User: The target is a LexA family protein from Xanthomonadaceae.

Target sequence: MATFFAQADTGTSMVGFGIRPGDTLIVDRSRTPRSGDIVMVNWEGGFTVKKLVQRRGRFELHSSAEDIPPIIVPPDIELDVWGVVTWSFTRHA

Starting nanobody, numbered sequentially along the chain: EVQLVESGGGLVQPGGSLRLSCTTSTSVSRILANGWYRQAPGKQRELVASIAGDGSTEYADSMKGRFTISRDNARNTVFLEMNNLTTEDTAVYYCNALVFTPSGRLRAYWGQGTQVTVSS

Modelled complex:
Amino acid sequence: MATFFAQADTGTSMVGFGIRPGDTLIVDRSRTPRSGDIVMVNWEGGFTVKKLVQRRGRFELHSSAEDIPPIIVPPDIELDVWGVVTWSFTRHA
Amino acid sequence: EVQLVESGGGLVQPGGSLRLSCTTSTSVSRILANGWYRQAPGKQRELVASIAGDGSTEYADSMKGRFTISRDNARNTVFLEMNNLTTEDTAVYYCNALVFTPSGRLRAYWGQGTQVTVSS
């Protein structure tokens, strides 16, 4: 099975990328991540949702919040991408 | 494990040309992008050119028209054709590969660098 449901626990940090607090996410684990994708990553012992950016020969993890600096992935670290977020759904009722 | 082997550096006169090559030693990891970067003494490493898996390219503004990046997918080799070289192009040139491993990991690899020296 390559497609999974997850619930966003991002507060407002990803709203600029279209992911609101409490959204249901559809995560595709068979998909090759590309720069610009929203990904579910294991970072520092926990799963989080970030935008993956390829820049200056490295990977970066971005939120949409201007006051949160991007994470620059160190060259010695293999970044564990659990899957690519393909859809998000906001519940209104 | 991924290893990058660079070649083609050396000494060249101003106005000359060089072709750099870089071979990536993996058959199992998916290459997402390759790039050439350079670092002159006392300066930060800077992009020269990059090429993504779909063939799209990016060049630093100062390199446009003089340098061309290309890739031979069958040999996992990326090339940098450098023309009309000047002394300001003297630097160590590094190749880079961004990969997605079979275990679902993203990683960046860098070569050890090859020296390009432009002097009369």

Expert: All structures and binding outcomes here are computed predictions, and none has been measured.

User: The first candidate changes the binder's R to W at position 30 and N to Q at position 96. Does that do anything to binding at all?

Expert: Yes, it is predicted to weaken it greatly. In the starting design, R30 in CDR1 hydrogen-bonds to target T32, and N96 in CDR3 to the backbone of target G57. The candidate has no reliable bound position. A bulky ring or a longer amide could disturb those bonds, but their effects cannot be separated. The starting design remains the current lead.

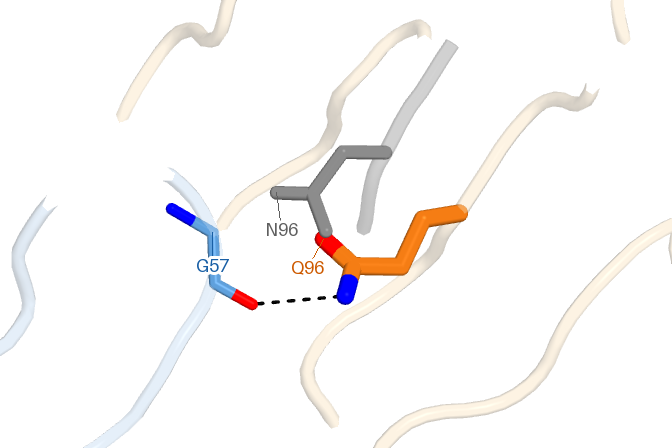
N to Q at position 96 beside target G57, with the old side chain gray, the new one orange and target residues blue. Each close-up shows one of several predicted models, with close polar atoms joined by dashes; the text counts only contacts that most of the models share.

User: Should I expect G to W at position 53, with L to I at position 106, to leave binding intact or change it?

Expert: Expect a change for the better. G53 in CDR2 has no consistent contact, whereas W53 rests against target R34, and aromatic rings pair well with arginine. In CDR3, I106 loses target P33 but keeps leucine's hydrophobic contacts with L52, F59, L79 and V81, and its backbone bond to L79.

Binder L47 and E58 also engage target R56, while binder Y37 loses packing and N96 its hydrogen bond. Neither substitution can take sole credit, and both enter the current lead.

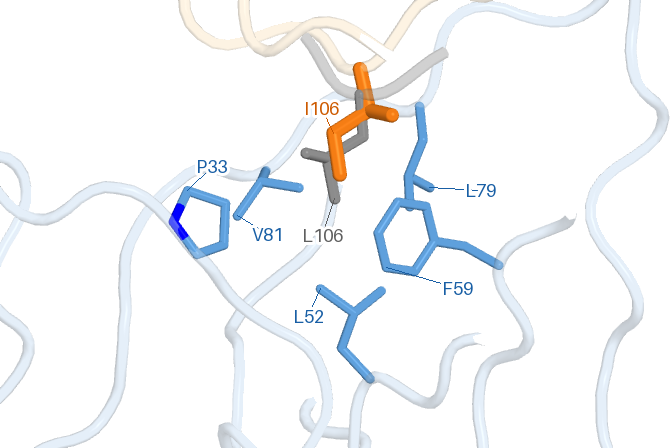
L to I at position 106 among target P33, L52, F59, L79 and V81.

User: Comment on whether F to V at position 100 favours or disfavours binding.

Expert: It strongly disfavours predicted binding. F100 in CDR3 lies against the target's loop residues T32 and P33, and with valine no dependable complex emerges. Valine is hydrophobic too, so the ring's reach and broad face probably matter. F100 stays.

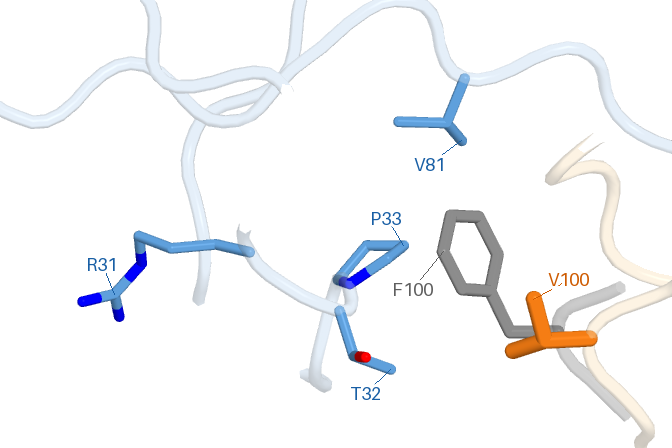
F to V at position 100 near target R31, T32, P33 and V81.

User: Characterise the binding outcome of G to R at position 104 with R to H at position 107.

Expert: Predicted binding is essentially unchanged. Both sit in CDR3. R104 keeps glycine's backbone bond to target V81 and adds hydrogen bonds to the backbones of R29, V81 and W82, though it comes close to R29's positive charge. H107 still touches target E78 but loses arginine's salt bridge. A gain and a loss may cancel, and neither substitution is kept.

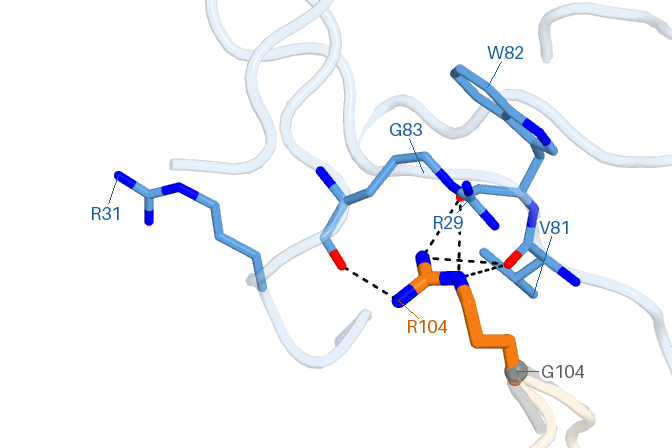
G to R at position 104 near target R29, V81 and W82.

User: Does L to W at position 32, with S to Q at position 50, weaken binding?

Expert: Yes, severely, in the prediction. L32 in CDR1 sits against target F59, while S50 in CDR2 only grazes target Q54, R56 and G57. Both replacements are larger, so crowding at either site could explain why the candidate has no convincing placement. The current lead stands.

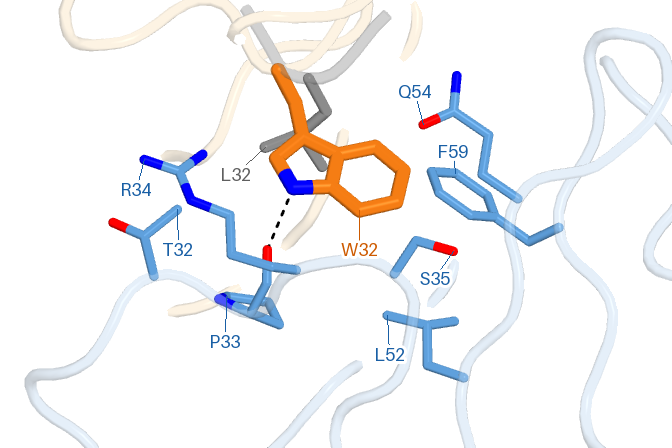
L to W at position 32 near target P33, R34, L52 and F59.

User: What do L to R at position 98 and I to L at position 106 do to affinity?

Expert: They sharply reduce predicted affinity, leaving no trustworthy bound structure. L98 in CDR3 contacts target R58 and F59, so arginine could bring a positive charge against another and into a hydrophobic contact. That is the likelier culprit, since the starting design accommodates L106, but it is not tested alone. Both are dropped.

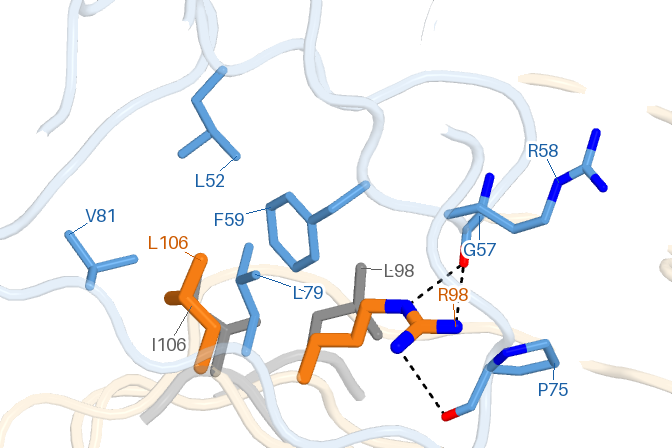
L to R at position 98 and I to L at position 106 near target L52, R58, F59, L79 and V81.

User: Does S to T at position 50, with E to D at position 58, do anything to binding?

Expert: Yes, it is computed to weaken it. T50 presses on target G57, which serine only brushes. E58 in CDR2 lies along target R55 and R56 and hydrogen-bonds to R56's backbone, whereas the shorter D58 hardly reaches R56. Binder L98 also loses target R58. Extra bulk, lost reach or both may be responsible, and the current lead is unchanged.

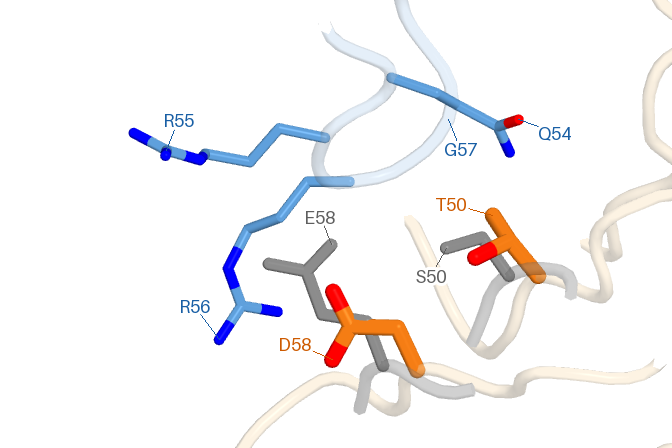
S to T at position 50 and E to D at position 58 beside target Q54, R55, R56 and G57.

User: Should I expect S to P at position 50 to leave binding intact?

Expert: No, expect a change for the worse. Like serine, proline makes little direct contact, but its neighbours suffer. Binder Y37 loses its hydrogen bond to target G57's backbone, E58 leaves target R55, and L98 leaves target R58. Proline's constrained backbone may distort this face of the nanobody. S50 stays.

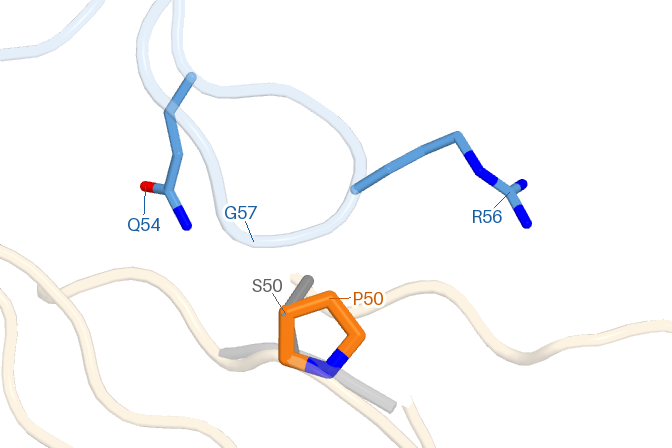
S to P at position 50 near target Q54, R56 and G57.

User: Does E to D at position 58, with R to K at position 105, favour or disfavour binding?

Expert: It does neither in the prediction. This time D58 holds the backbone bond to target R56, although it misses R55, and binder S50 gains a bond to G57's backbone. In CDR3, R105 forms salt bridges with target E78 and D80, while K105 touches both and bridges only D80. Keeping each charge seems sufficient here, and aspartate is evidently tolerable in some settings. Neither is adopted.

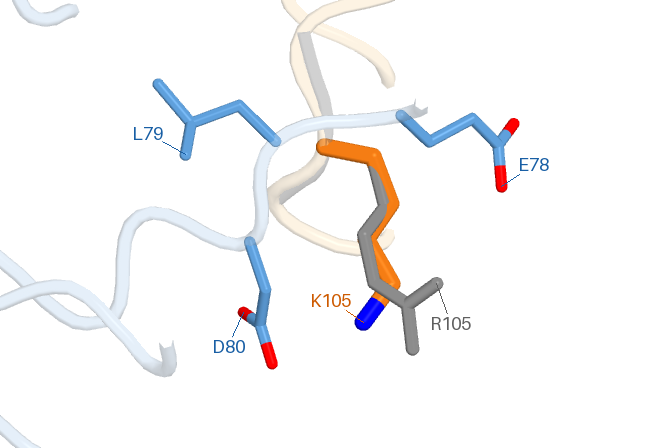
R to K at position 105 beside target E78, L79 and D80.

User: Characterise the outcome of G to D at position 104.

Expert: Predicted binding is impaired. D104 preserves the backbone bond to target V81 and adds a salt bridge to R29, while binder E58 loses contact with target R55. The contacts do not clearly explain the decline, but they show that a new charge pair is no guarantee of improvement. The current lead keeps glycine.

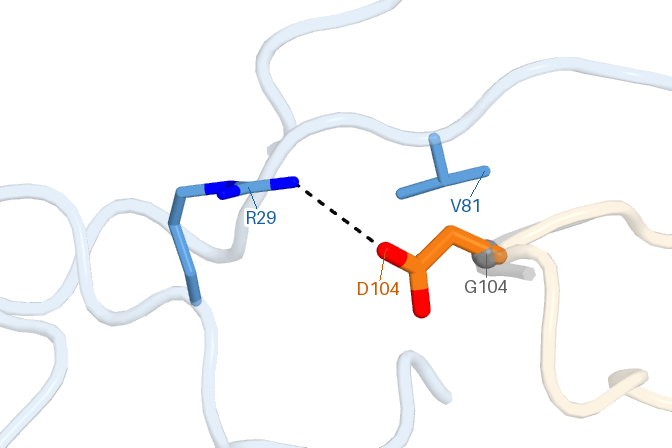
G to D at position 104 near target R29 and V81.

User: Does A to N at position 52, with W to Q at position 53, weaken binding?

Expert: Yes, it is predicted to. Binder N52 hydrogen-bonds to target Q54, which alanine scarcely meets. However, Q53 only skims target P33 and R34, giving up tryptophan's packing on R34, and binder E58 loses its packing on R56. The new polar bond may not repay the lost aromatic surface. Both are set aside.

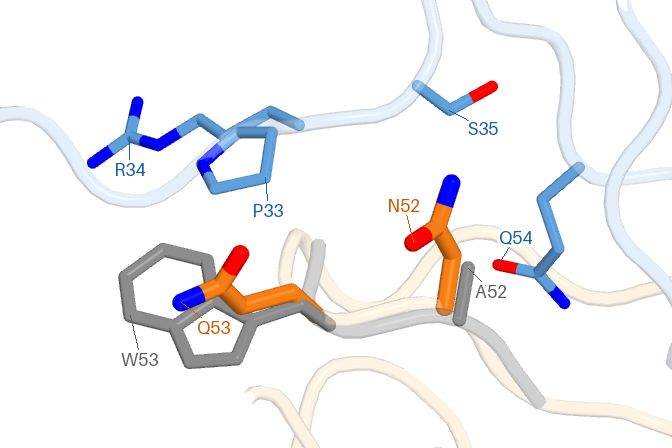
A to N at position 52 and W to Q at position 53 near target P33, R34 and Q54.

User: What do I to L at position 31 and G to R at position 104 do to affinity?

Expert: They raise predicted affinity. I31 in CDR1 has no stable contact, while L31 bonds through its backbone to target R34, suggesting a repositioned loop. R104 retains the backbone pairing with target V81 and reaches the backbones of R29 and W82, despite the like charge of R29. Binder L98 loses target R58, and R105 its bridge to E78.

Unlike the earlier R104 candidate, this one has L31 and retains R107, and either difference could matter. Both substitutions join the current lead.

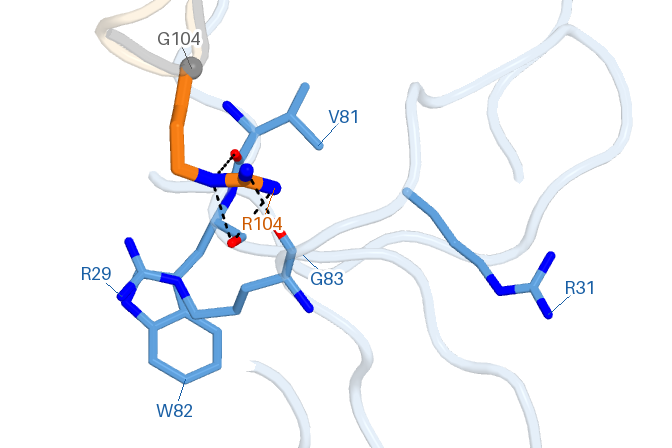
G to R at position 104 beside target R29, V81 and W82.

User: Does W to S at position 53, with R to G at position 104, do anything to binding?

Expert: Yes, it weakens modelled binding greatly. S53 offers target R34 a hydrogen bond in place of ring packing. G104 keeps only the backbone bond to target V81, surrendering R29 and W82, and binder I106 loses target L52. Removing two large side chains probably loosens the fit, though their shares are unknown. W53 and R104 stay.

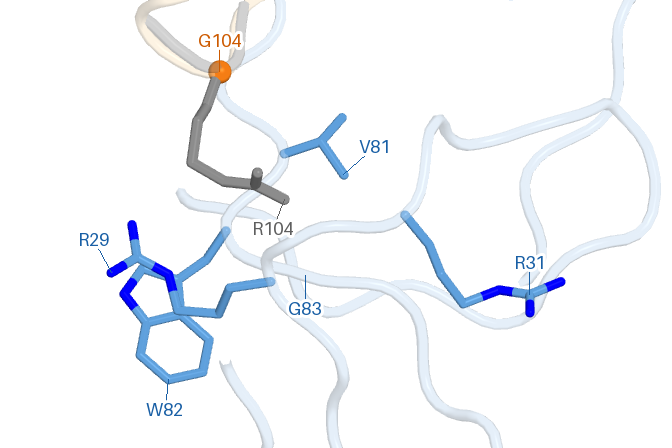
R to G at position 104 near target R29, V81 and W82.

User: Should I expect F to N at position 100, with I to E at position 106, to leave binding intact?

Expert: No, expect it to be far worse, with no credible bound arrangement. F100 covers target T32, P33 and V81, and I106 nestles among L52, F59, L79 and V81. This largely nonpolar surface probably cannot compensate an amide or a carboxylate for leaving water. Neither is carried forward.

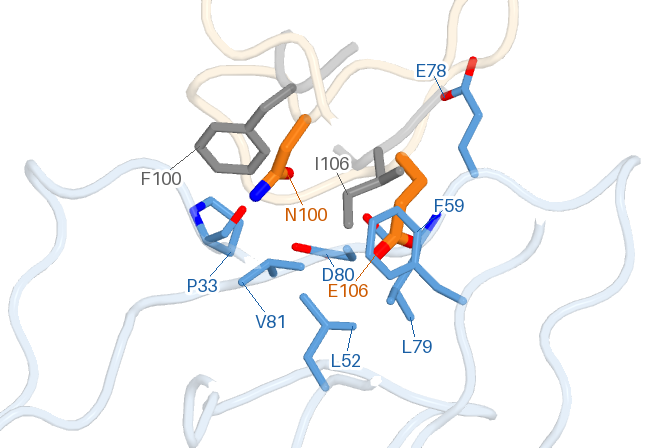
F to N at position 100 and I to E at position 106, laid onto the current lead's pose, near target P33, L52, F59, L79 and V81.

User: Comment on whether L to Y at position 98 favours or disfavours binding.

Expert: It favours predicted binding. Leucine and tyrosine both contact target F59, and framework residue L47 of the binder now touches target G57. An aromatic ring may cover F59 better, although the contacts alone do not establish that. Y98 enters the current lead.

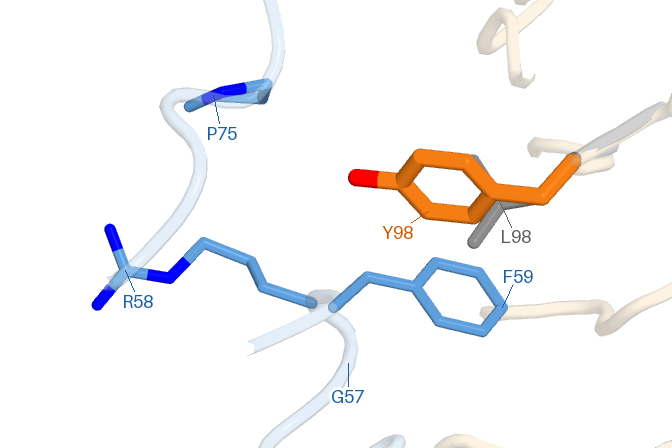
L to Y at position 98 near target G57, R58, F59 and P75.

User: Characterise the outcome of Y to V at position 98.

Expert: Computed binding is impaired. Valine still touches target F59, while binder E58 loses target R55. As tyrosine also outperforms leucine, a broad ring seems to suit this site better than a smaller aliphatic group. Y98 stays.

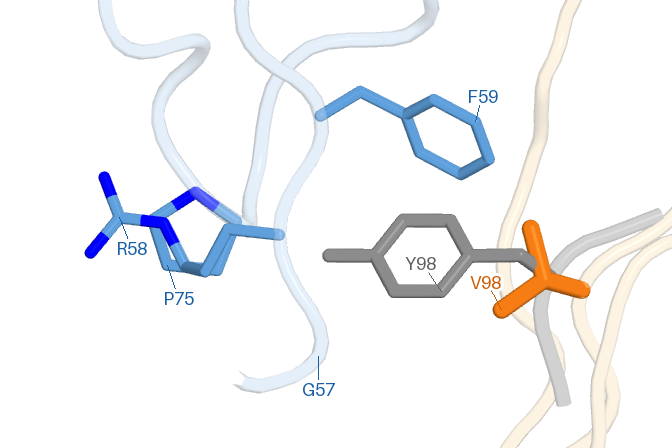
Y to V at position 98 near target G57, R58, F59 and P75.

User: Does L to Y at position 32 weaken binding?

Expert: Yes, markedly, according to the prediction. L32 lies against target R34 and F59. Y32 keeps F59 but trades R34 for T32 and P33, hydrogen-bonding to P33's backbone. Binder Y98 and R104 gain bonds to the target backbone, yet L31 loses its bond to R34. The ring may push CDR1 away from R34, consistent with the poor result for the candidate containing W32. Leucine stays.

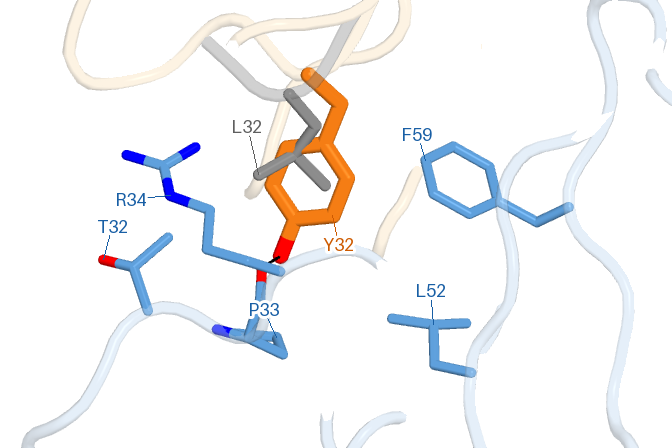
L to Y at position 32 among target T32, P33, R34, L52 and F59.

User: What does R to G at position 105 do to affinity?

Expert: It reduces predicted affinity. R105 lies against target E78 and D80, with a salt bridge to D80, and glycine gives up both. Binder R104 switches to a bridge with E78, abandoning target R29. Since the lysine candidate holds up, a long positive side chain at 105 seems to matter. R105 stays.

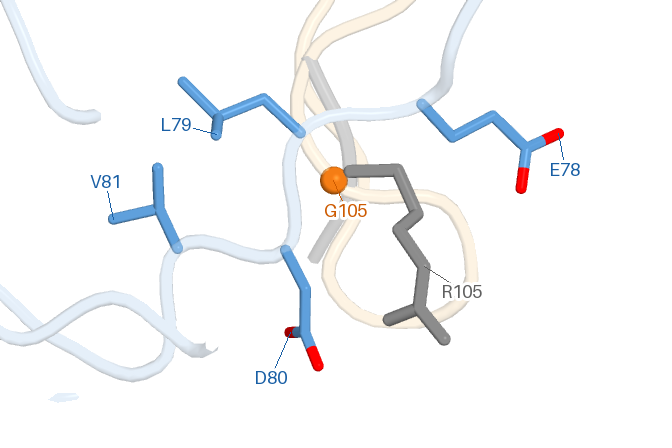
R to G at position 105 near target E78, L79, D80 and V81.

User: Which design is best overall, and what does this target want from a binder?

Expert: The best is the current lead, carrying L31, W53, Y98, R104 and I106. It has a confidently modelled interface and is predicted to bind far better than the starting design.

Its sequence is: EVQLVESGGGLVQPGGSLRLSCTTSTSVSRLLANGWYRQAPGKQRELVASIAWDGSTEYADSMKGRFTISRDNARNTVFLEMNNLTTEDTAVYYCNAYVFTPSRRIRAYWGQGTQVTVSS

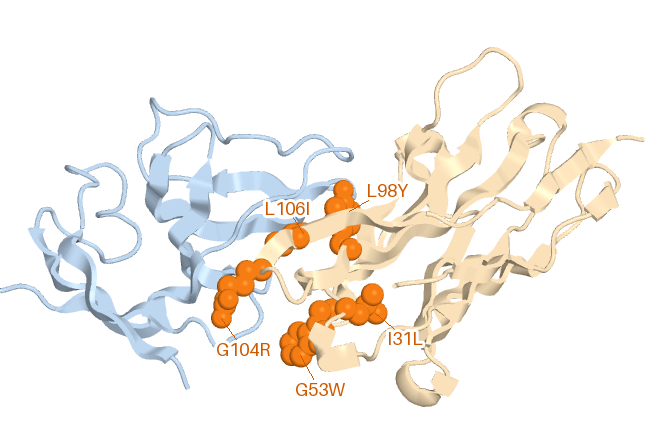
The whole final complex, with the target pale blue, the binder pale orange and side chains that differ from the start as orange spheres.

The predictions favour a hydrophobic core supplied by CDR3: I106 among target L52, F59, L79 and V81, F100 over T32 and P33, and Y98 against F59. Backbone bonds from binder 104 and 106 to target V81 and L79 hold this loop in place.

Around that core, they favour positive side chains at 105 and 107 facing target D80 and E78, and arginine at 104 reaching R29's backbone. Target R34 is met by W53, L32 and the backbone of L31, although the substitutions at 31, 53, 104 and 106 improve predictions only in pairs. Binder Y37, L47 and E58 hold the target's R55 to G57 stretch, with small S50 nearby.

The predictions argue against shrinking 98 or 100, large rings at 32, proline at 50, aspartate at 104 and glycine at 105. Evidence from paired substitutions also cautions against charge in the hydrophobic core and polar replacements for W53. Extra hydrogen bonds or salt bridges help little when the surrounding fit is lost.